The starting design was an antibody Fv, a paired heavy and light variable domain, modelled against primosomal replication protein N from Neisseriaceae. All structures, and all verdicts on whether a mutation helped or harmed binding, were computed rather than measured.

Target sequence: MENQFVLTAVLHKVGTVRYSPSGVPILDVVLQHSSRQQENGILHQVKFELPAKIIGQNAQAWQQKAGETVTVRGFLTQKSMRQFSPMLHIQHITEYKG

Starting design: VH: QVQLQQSGAELVRPGTSVKISCKASGYTFTDYGMGWVKQRPGHGLEWIGDIDLGDGEINYNEKFKGKATLTADTSSSTAYMQLSSLTSEDSAVYFCATAIGRSSYWGQGTTLTVSS VL: DIQMTQSSSSFSVSLGDRTTITCKASEDIGSMLAWFQQKPGNAPRLLISGASSLQTGVPSRFSGSGSGKDYTLSITSLQTEDVATYYCQQTYILNSTFGGGTKLEIK

Predicted structure:
């Protein structure tokens, strides 16, 4: 079953690299999105924040990149067993250049 | 002082299940993950899986899916690993481990013997 | 899966000597490699992370090097307390894997 999410957003908050119990680097971020979206003839101003994580080599590459605009692709899951709000697992991340 | 205290040695029969505990102290349990490692006598180390206690995500080594089940009780700061359908291949020392900052902390190990 | 190979299962070495332990990954792991020391009856102890970053409290006679697929742990001026089994571990992907171990023995 497909679970693929693509978003252009600002790296609004960028944590410090932490490590899984096996030593794999993890970077926690908060994505901030703002856009205009058309729906059924109405123009919506859309704003939201989305917690996300980057696992592996990209965690180190992006840890000092807070404030940059990025295009991310990944999959959504619940934030935790006790929190049903979504979190994005980023599989691909690139600088957004317009 | 960070400590991981594991439950004691187990002697069990094939086909049964066992649940090994790992009680954490000296740090905020829910801020970190807990991993589990298998070591057979005279063999290397195998990563079984880990549980992130902040978001509840569980990652299994494919070899241990269906064999191991990882859980935790945050009120007692205790992580658990259940091993099911035990065979002699499951006889090993099992460790829990966590990473805090740049440091690694390991339990003392739990010896499991599966004997008919 | 990423396979980690330690070609030597054991070495016999003299006190005070320099020795090296090698570890080869089945693919480029970007220096995301750890070294552990384990003595009988004890849990593994992390010595080095990121291929070359020495952990606090680990003697400076230990060092790590390498990149790509090929990594080494060096011990200069071997001491009696260095007699142990040494494991490498890739930390590149979440399905982390260990080498088979290399046991150091005293001649």
């Amino acid at each position: 079953m497909e679970n693929q999410f693509v978003l252009t957003a600002v790296l609004h908050k960028v944590g410090t690299v932490r490590y899984s119990p096996s030593g794999v680097p993890i970077l926690d971020v908060v994505l901030q999105h703002s856009s205009r979206q058309q729906e059924n003839g109405i123009l919506h101003q859309v704003k939201f924040e989305l917690p996300a994580k980057i696992i592996g080599q990209n965690a180190q590459a992006w840890q000092q990149k807070a404030g940059e605009t990025v295009t991310v692709r990944g999959f959504l899951t619940q934030k935790s067993m006790r929190q049903f709000s979504p979190m994005l697992h980023i599989q691909h991340i690139t600088e957004y250049k317009g | 002082q960070v400590q991981l205290q594991q439950s004691g040695a187990e002697l069990v029969r094939p086909g049964t299940s066992v649940k090994i505990s790992c009680k954490a102290s000296g740090y905020t349990f829910t801020d970190y993950g807990m991993g589990w490692v298998k070591q057979r006598p005279g063999h290397g180390l195998e990563w079984i899986g880990d549980i992130d206690l902040g978001d509840g995500e569980i990652n299994y080594n494919e070899k241990f899916k269906g064999k191991a089940t990882l859980t935790a009780d945050t009120s007692s700061s205790t992580a658990y690993m259940q091993l099911s359908s035990l065979t002699s291949e499951d006889s090993a020392v099992y460790f829990c481990a966590t990473a805090i900052g740049r440091s690694s902390y390991w339990g003392q190990g739990t010896t499991l013997t599966v004997s008919s | 899966d990423i396979q980690m190979t330690q070609s030597s299962s054991s070495f016999s070495v003299s006190l005070g000597d320099r020795t090296t332990i090698t570890c080869k990954a089945s693919e480029d792991i970007g220096s995301m490699l750890a070294w552990f020391q384990q003595k009988p009856g004890n849990a593994p102890r992390l010595l080095i992370s990121g291929a070359s970053s020495l952990q606090t409290g680990v003697p400076s006679r230990f060092s790590g090097s390498g990149s790509g697929k090929d990594y080494t742990l060096s011990i200069t001026s071997l001491q009696t307390e260095d007699v142990a089994t040494y494991y490498c571990q890739q930390t590149y992907i979440l399905n982390s894997t260990f080498g088979g171990g290399t046991k150091l023995e005293i001649k």

Residues are numbered sequentially along each chain, not by an antibody scheme. Heavy Trp47, Asp50 and Ala99 gathered around Pro21 in a target loop, while light Gln89 and Thr91 met the neighbouring target Ser22 and Gly23. In CDR-H2, heavy Asp52 and Asp55 formed salt bridges with target Arg18 and Lys53, respectively. Light Met32 and Tyr92 lay against target Gln57, and light Leu94 against target Val24 and Ile55. This Fv served as the initial working design, the one on which mutations were made and against which they were judged.

The first design carried light Thr91→Ser, at a CDR-L3 residue that rested on target Gly23. Model output showed greatly impaired binding. No reliable pose emerged, but since serine keeps the hydroxyl and drops the methyl group, threonine's branched shape may have mattered to the fit.

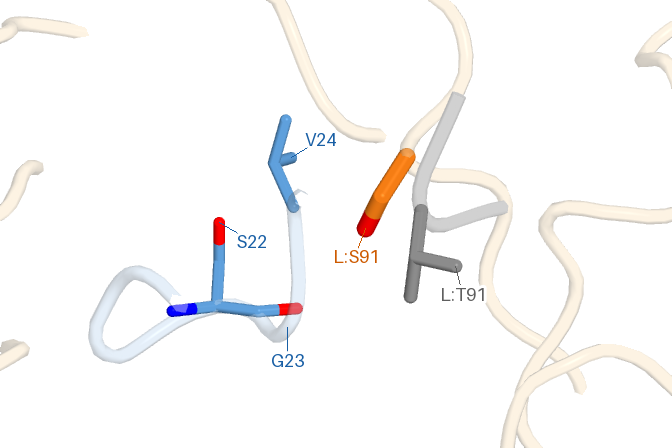
Light Thr91→Ser overlaid on the earlier pose, with the old side chain gray, the new one orange, and target Ser22, Gly23 and Val24 blue. The close-ups each come from a single predicted structure, whose polar contacts are dashed; the text follows the consensus of the predictions, so the two can differ.

Heavy Gly56→Pro changed a CDR-H2 residue that only grazed target Met81. According to the prediction, it made the antibody worse at holding the target. The complex could not be modelled with confidence. Proline forbids many backbone angles open to glycine, so it may have distorted the turn beside heavy Asp55.

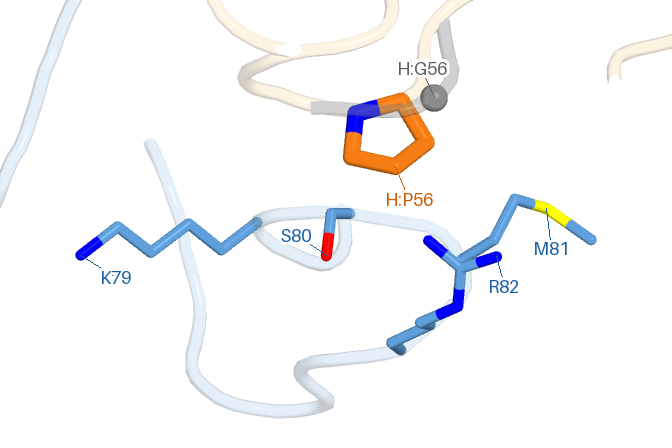
Heavy Gly56→Pro overlaid on the earlier pose, near target Lys79, Ser80, Met81 and Arg82.

Heavy Asp50→Leu replaced the CDR-H2 side chain lying against target Pro21. Following this mutation, the complex showed severely impaired predicted binding, and its geometry was uncertain. A hydrophobic residue might seem a natural partner for proline, but leucine's extra bulk, or the loss of aspartate's polar interactions, perhaps outweighed that benefit.

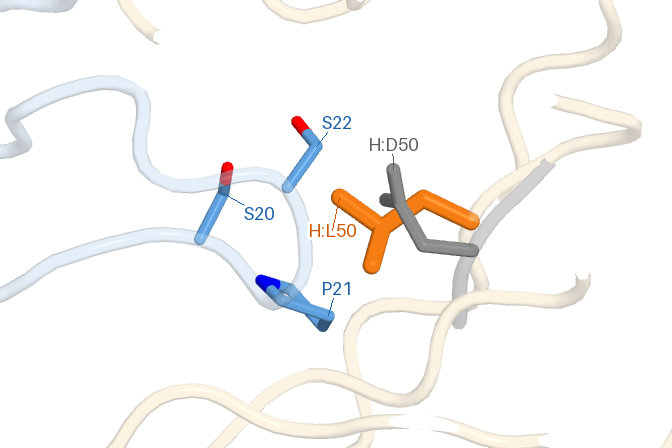
Heavy Asp50→Leu overlaid on the earlier pose, beside target Ser20, Pro21 and Ser22.

Heavy Gly54→Trp put a large ring at a CDR-H2 position that had no consistent contact with the target. This variant was predicted to be a much weaker binder than the working design. Without a dependable pose the cause stayed open, although a rigid aromatic group may have been a poor match for the charged target Arg18 and Asp28 nearby.

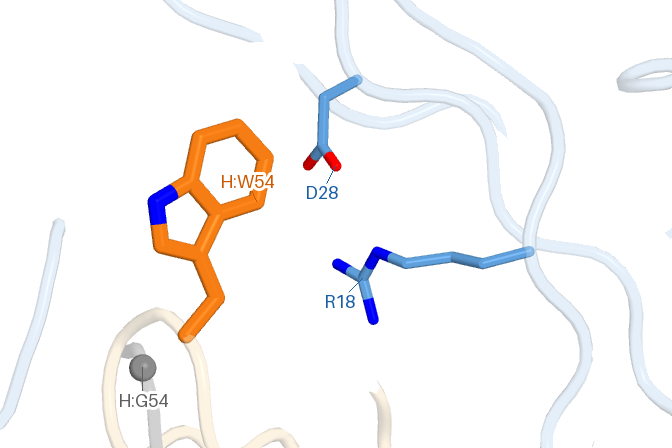
Heavy Gly54→Trp with target Arg18 and Asp28.

In CDR-L3, light Gln89→Tyr replaced an amide that hydrogen-bonded to the backbone of target Ser22. The antibody with this mutation was a weaker computed hit than the working design. Its placement was unresolved, but the longer, stiffer tyrosine probably could not reproduce that bond in the same space.

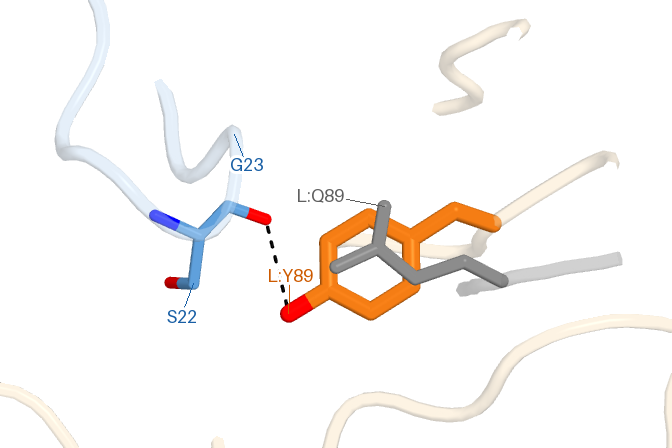
Light Gln89→Tyr with target Ser22 and Gly23.

Heavy Asp52→Gly removed the carboxylate paired with target Arg18. Under this mutation, the interface was expected to become far weaker. No trustworthy structure resulted. Glycine cannot form the salt bridge, which was the likeliest cause, and it may also have loosened CDR-H2.

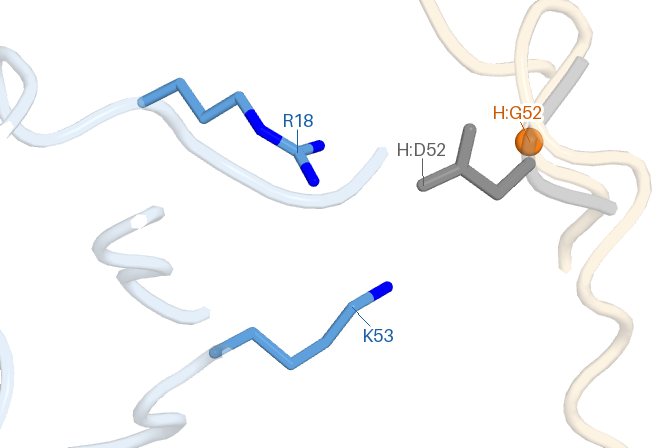
Heavy Asp52→Gly overlaid on the earlier pose, with target Arg18 and Lys53.

Heavy Gly33→Trp enlarged a CDR-H1 residue that just brushed target Pro21. The model reported sharply impaired binding and gave no convincing arrangement of the complex. Tryptophan's double ring may have been too large or awkwardly shaped for the available space. The starting Fv remained the working design.

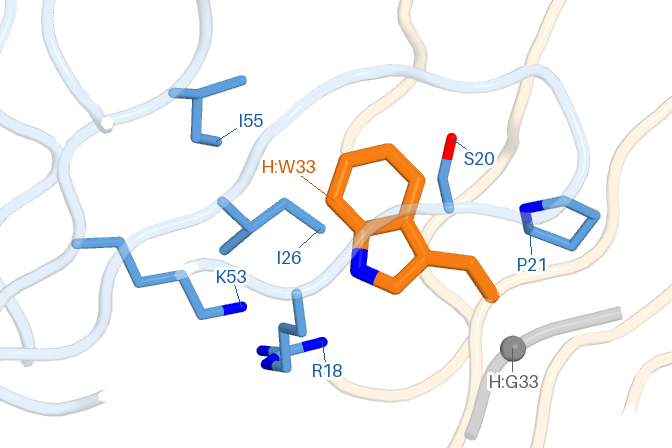
Heavy Gly33→Trp among target Arg18, Ser20, Pro21, Ile26, Lys53 and Ile55.

At the base of CDR-H3, heavy Ala97→Val altered another residue in marginal contact with target Pro21. By the prediction, it made the antibody better at holding the target, and it entered the working design. Valine still only skimmed that proline, so the contacts did not explain the gain. Its branched side chain may have steadied the base of the loop.

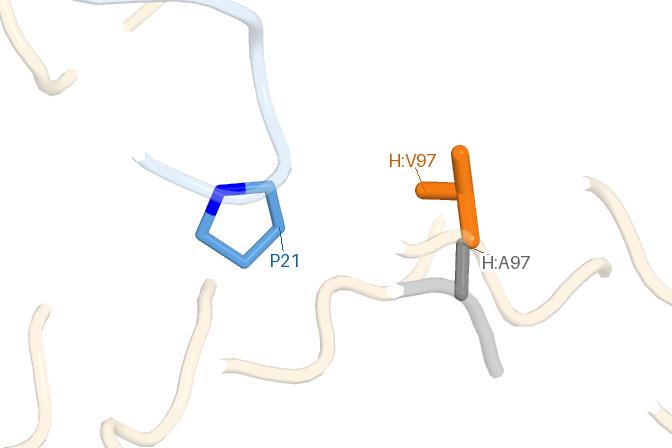
Heavy Ala97→Val beside target Pro21.

Light Ser96→Met lengthened a CDR-L3 side chain that lightly touched target Ser22. After this mutation, the modelled complex showed much poorer binding. The new contacts could not be established, but methionine may have crowded the target loop where serine left it room.

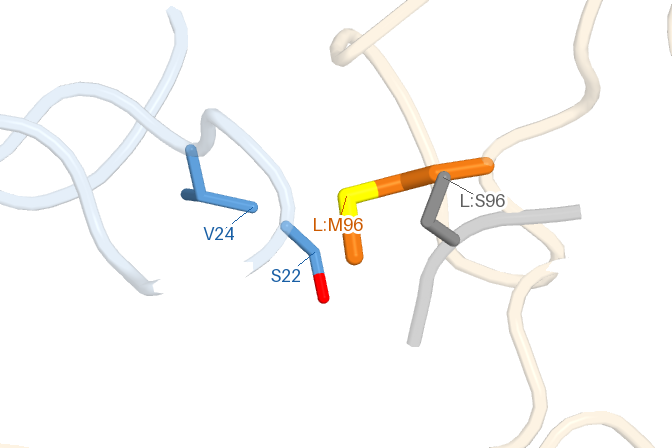
Light Ser96→Met with target Ser22 and Val24.

Light Thr91→Pro returned to the threonine resting on target Gly23. The variant was a far weaker predicted binder than the working design and had no well-defined pose. Proline removes both the hydroxyl and the backbone amide hydrogen, and could have reshaped CDR-L3. Together with the serine result, this suggested that the site depended on threonine's particular shape.

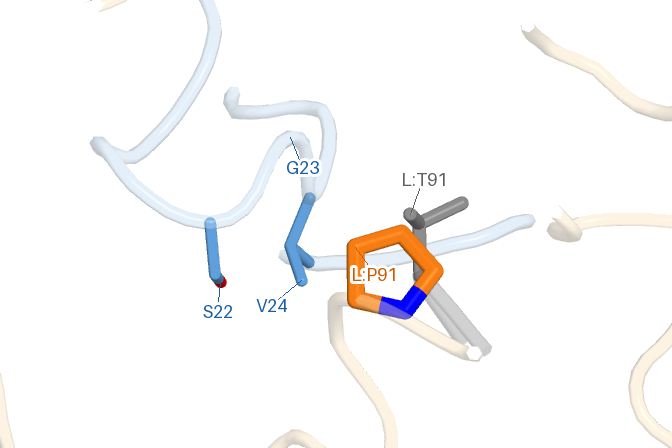
Light Thr91→Pro overlaid on the earlier pose, against target Ser22, Gly23 and Val24.

Heavy Gly54→Arg placed a long, positively charged side chain where glycine had made no lasting target contact. The resulting antibody was a stronger computed hit than the working design, and the mutation was kept alongside heavy Val97. The arginine formed a salt bridge with target Asp28 and lay against target Arg18, despite their like charges. Elsewhere, heavy Asp52 gained a salt bridge to target Lys53 and heavy Ala99 met target Tyr19, while light Met32 lost contact with target Gly56. Pairing with the target aspartate, which tryptophan could not offer, plausibly outweighed the repulsion between the arginines.

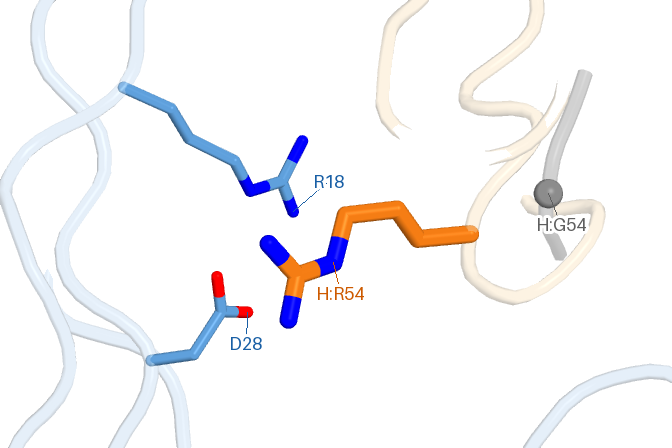
Heavy Gly54→Arg with target Arg18 and Asp28.

The next design combined heavy Gly33→Phe, heavy Asn59→Phe, light Ser31→Gly and light Met32→Ser. Beforehand, heavy Gly33 scarcely reached target Pro21, light Met32 leaned on target Pro25 and Gln57, and the other two had no persistent target contact. Following these mutations, the complex showed improved predicted binding, and all four passed into the working design.

Heavy Phe33 nestled against target Arg18, Ser20, Pro21 and Ile26, and heavy Phe59 covered target Ile55 and His89. Light Ser32 hydrogen-bonded to target Gln57, while light Gly31 stayed uninvolved. Around them, heavy Val97 settled onto target Pro21, heavy Trp47 lost its packing against that loop, and light Gln89 exchanged its bond to the backbone of target Ser22 for another hydrogen bond to the same residue. The phenyl rings probably filled unused space, with a single ring fitting at heavy position 33 where tryptophan apparently had not. None of the four was tested alone, however, so none could be given the credit.

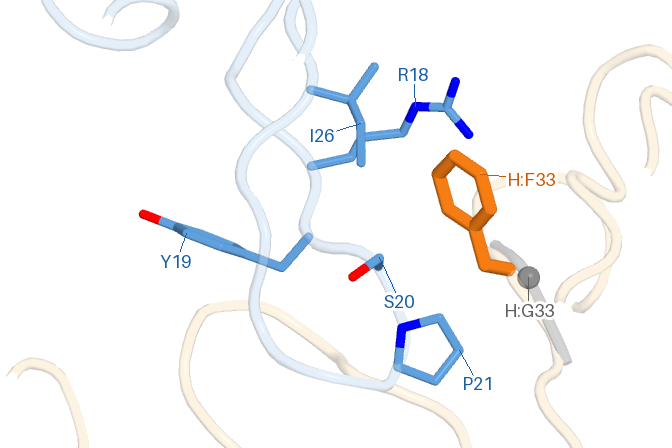
Heavy Gly33→Phe among target Arg18, Tyr19, Ser20, Pro21 and Ile26.

Another design combined Phe33→Leu, Met34→Pro, Arg54→Pro and Gly101→Ala, all in the heavy chain. Heavy Phe33 and Arg54 held the contacts just described, while heavy Met34 and Gly101 only grazed target Pro21 and Tyr19, respectively. Model output for this set showed greatly impaired binding, and it was not kept.

Heavy Leu33 retained target Ser20, Pro21 and Ile26 but no longer packed against Arg18. Heavy Pro54 hardly reached that arginine and had no bridge to target Asp28. Heavy Pro34 still brushed target Pro21, heavy Ala101 made no regular contact, and the backbone hydrogen bond between light Thr91 and target Gln57 disappeared. Either the lost contacts or strain from the prolines could have been responsible, and their effects could not be separated.

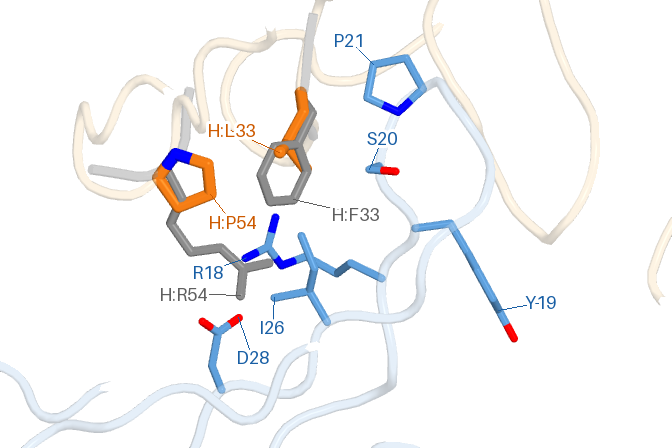
Heavy Phe33→Leu and Arg54→Pro with target Arg18, Tyr19, Ser20, Pro21, Ile26 and Asp28.

Light Ser96→Phe substituted a ring for the small residue at the edge of target Ser22. This variant was predicted to bind much more weakly than the working design. The phenylalanine pressed against target Tyr19, Ser22 and Gly23, and its backbone hydrogen-bonded to that of Ser22. However, heavy Phe33 lost target Arg18, heavy Ala99 lost target Pro21, and light Ser32 lost its bond to target Gln57. As with methionine, bulk here probably displaced the target, so that new local contacts came at a greater cost elsewhere.

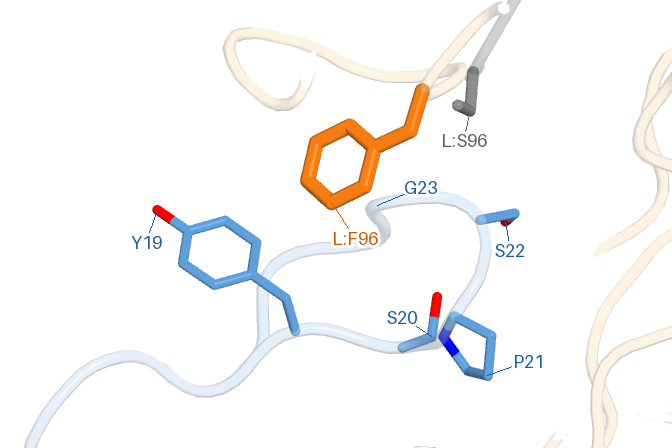
Light Ser96→Phe with target Tyr19 through Gly23, the earlier antibody overlaid on the new pose.

Heavy Glu57→Asn shortened and neutralized a CDR-H2 residue that, in the working design, formed a salt bridge with target Lys53 and a hydrogen bond with target His89. The antibody carrying it was a far weaker computed hit. Asparagine made only glancing contact with those residues and their neighbours. Heavy Trp47 regained target Pro21 and Ser22, and heavy Asp55 met target Ser80, but light Gln89 let go of target Ser22. Glutamate's charge and reach were likely worth more than the recovered packing.

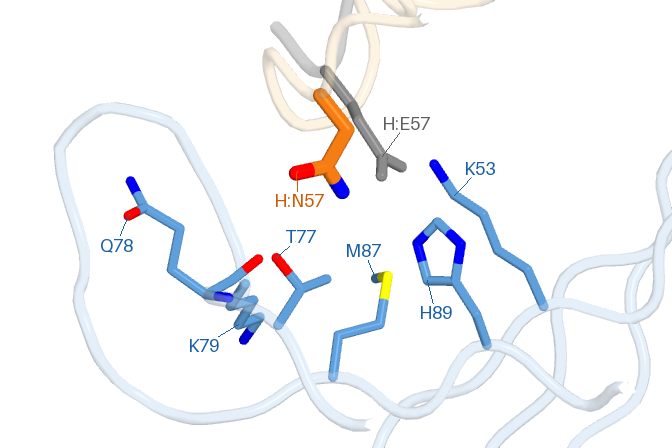
Heavy Glu57→Asn with target Lys53, Thr77, Gln78, Lys79, Met87 and His89.

Heavy Arg54→Tyr replaced the side chain that lay along target Arg18 and bridged to target Asp28. Under this mutation, the interface was predicted to become much weaker, and no credible pose was found. Tyrosine cannot supply a positive charge, and the result, like that for tryptophan, suggested that size alone was no substitute for arginine's chemistry.

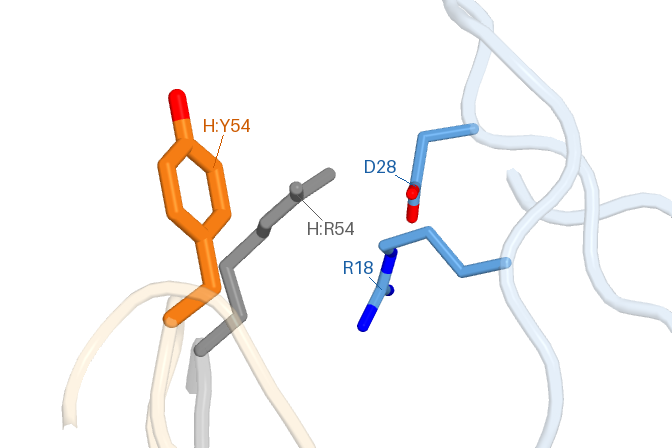
Heavy Arg54→Tyr with target Arg18 and Asp28.

The best design overall therefore carried heavy Gly33→Phe, Gly54→Arg, Asn59→Phe and Ala97→Val, with light Ser31→Gly and Met32→Ser. Its predicted binding was far better than that of the starting design, and its interface was modelled with confidence.

Final design: VH: QVQLQQSGAELVRPGTSVKISCKASGYTFTDYFMGWVKQRPGHGLEWIGDIDLRDGEIFYNEKFKGKATLTADTSSSTAYMQLSSLTSEDSAVYFCVTAIGRSSYWGQGTTLTVSS VL: DIQMTQSSSSFSVSLGDRTTITCKASEDIGGSLAWFQQKPGNAPRLLISGASSLQTGVPSRFSGSGSGKDYTLSITSLQTEDVATYYCQQTYILNSTFGGGTKLEIK

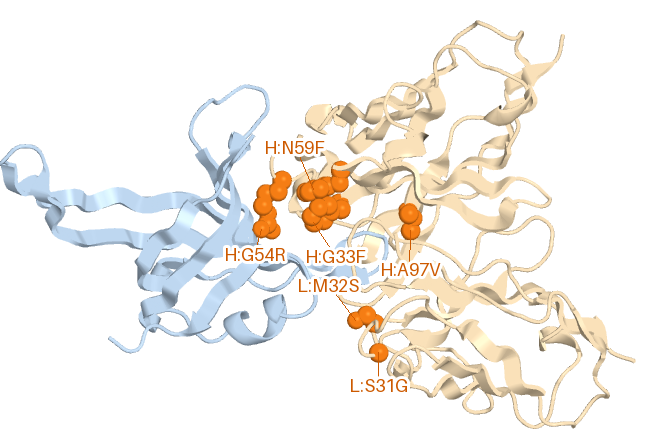
The whole final complex, with the target pale blue, the antibody pale orange, and the side chains that differ from the start as orange spheres.

Taken together, the predictions favored a binder that enclosed the target's Pro21–Gly23 stretch without crowding it. Heavy Phe33, Asp50, Val97 and Ala99 surrounded the proline, while light Gln89 supplied a hydrogen-bonding amide, light Thr91 a compact branched side chain, and light Ser96 apparently the necessary room. They also favored matched charges in CDR-H2: acidic heavy Asp52, Asp55 and Glu57 facing target Arg18 and Lys53, and basic heavy Arg54 facing target Asp28. An aromatic heavy Phe59 over target Ile55 and His89 and a small polar light Ser32 beside target Gln57 were supported, like heavy Phe33, only as part of a group.

The predictions disfavored removing the acids at heavy 50, 52 or 57, placing aromatic rings at heavy 54 or light 89, putting tryptophan at heavy 33, enlarging light 96, trimming light Thr91, and introducing proline at the loop positions tried. Added bulk appeared useful only where it fitted the available space and left the neighbouring polar interactions in place.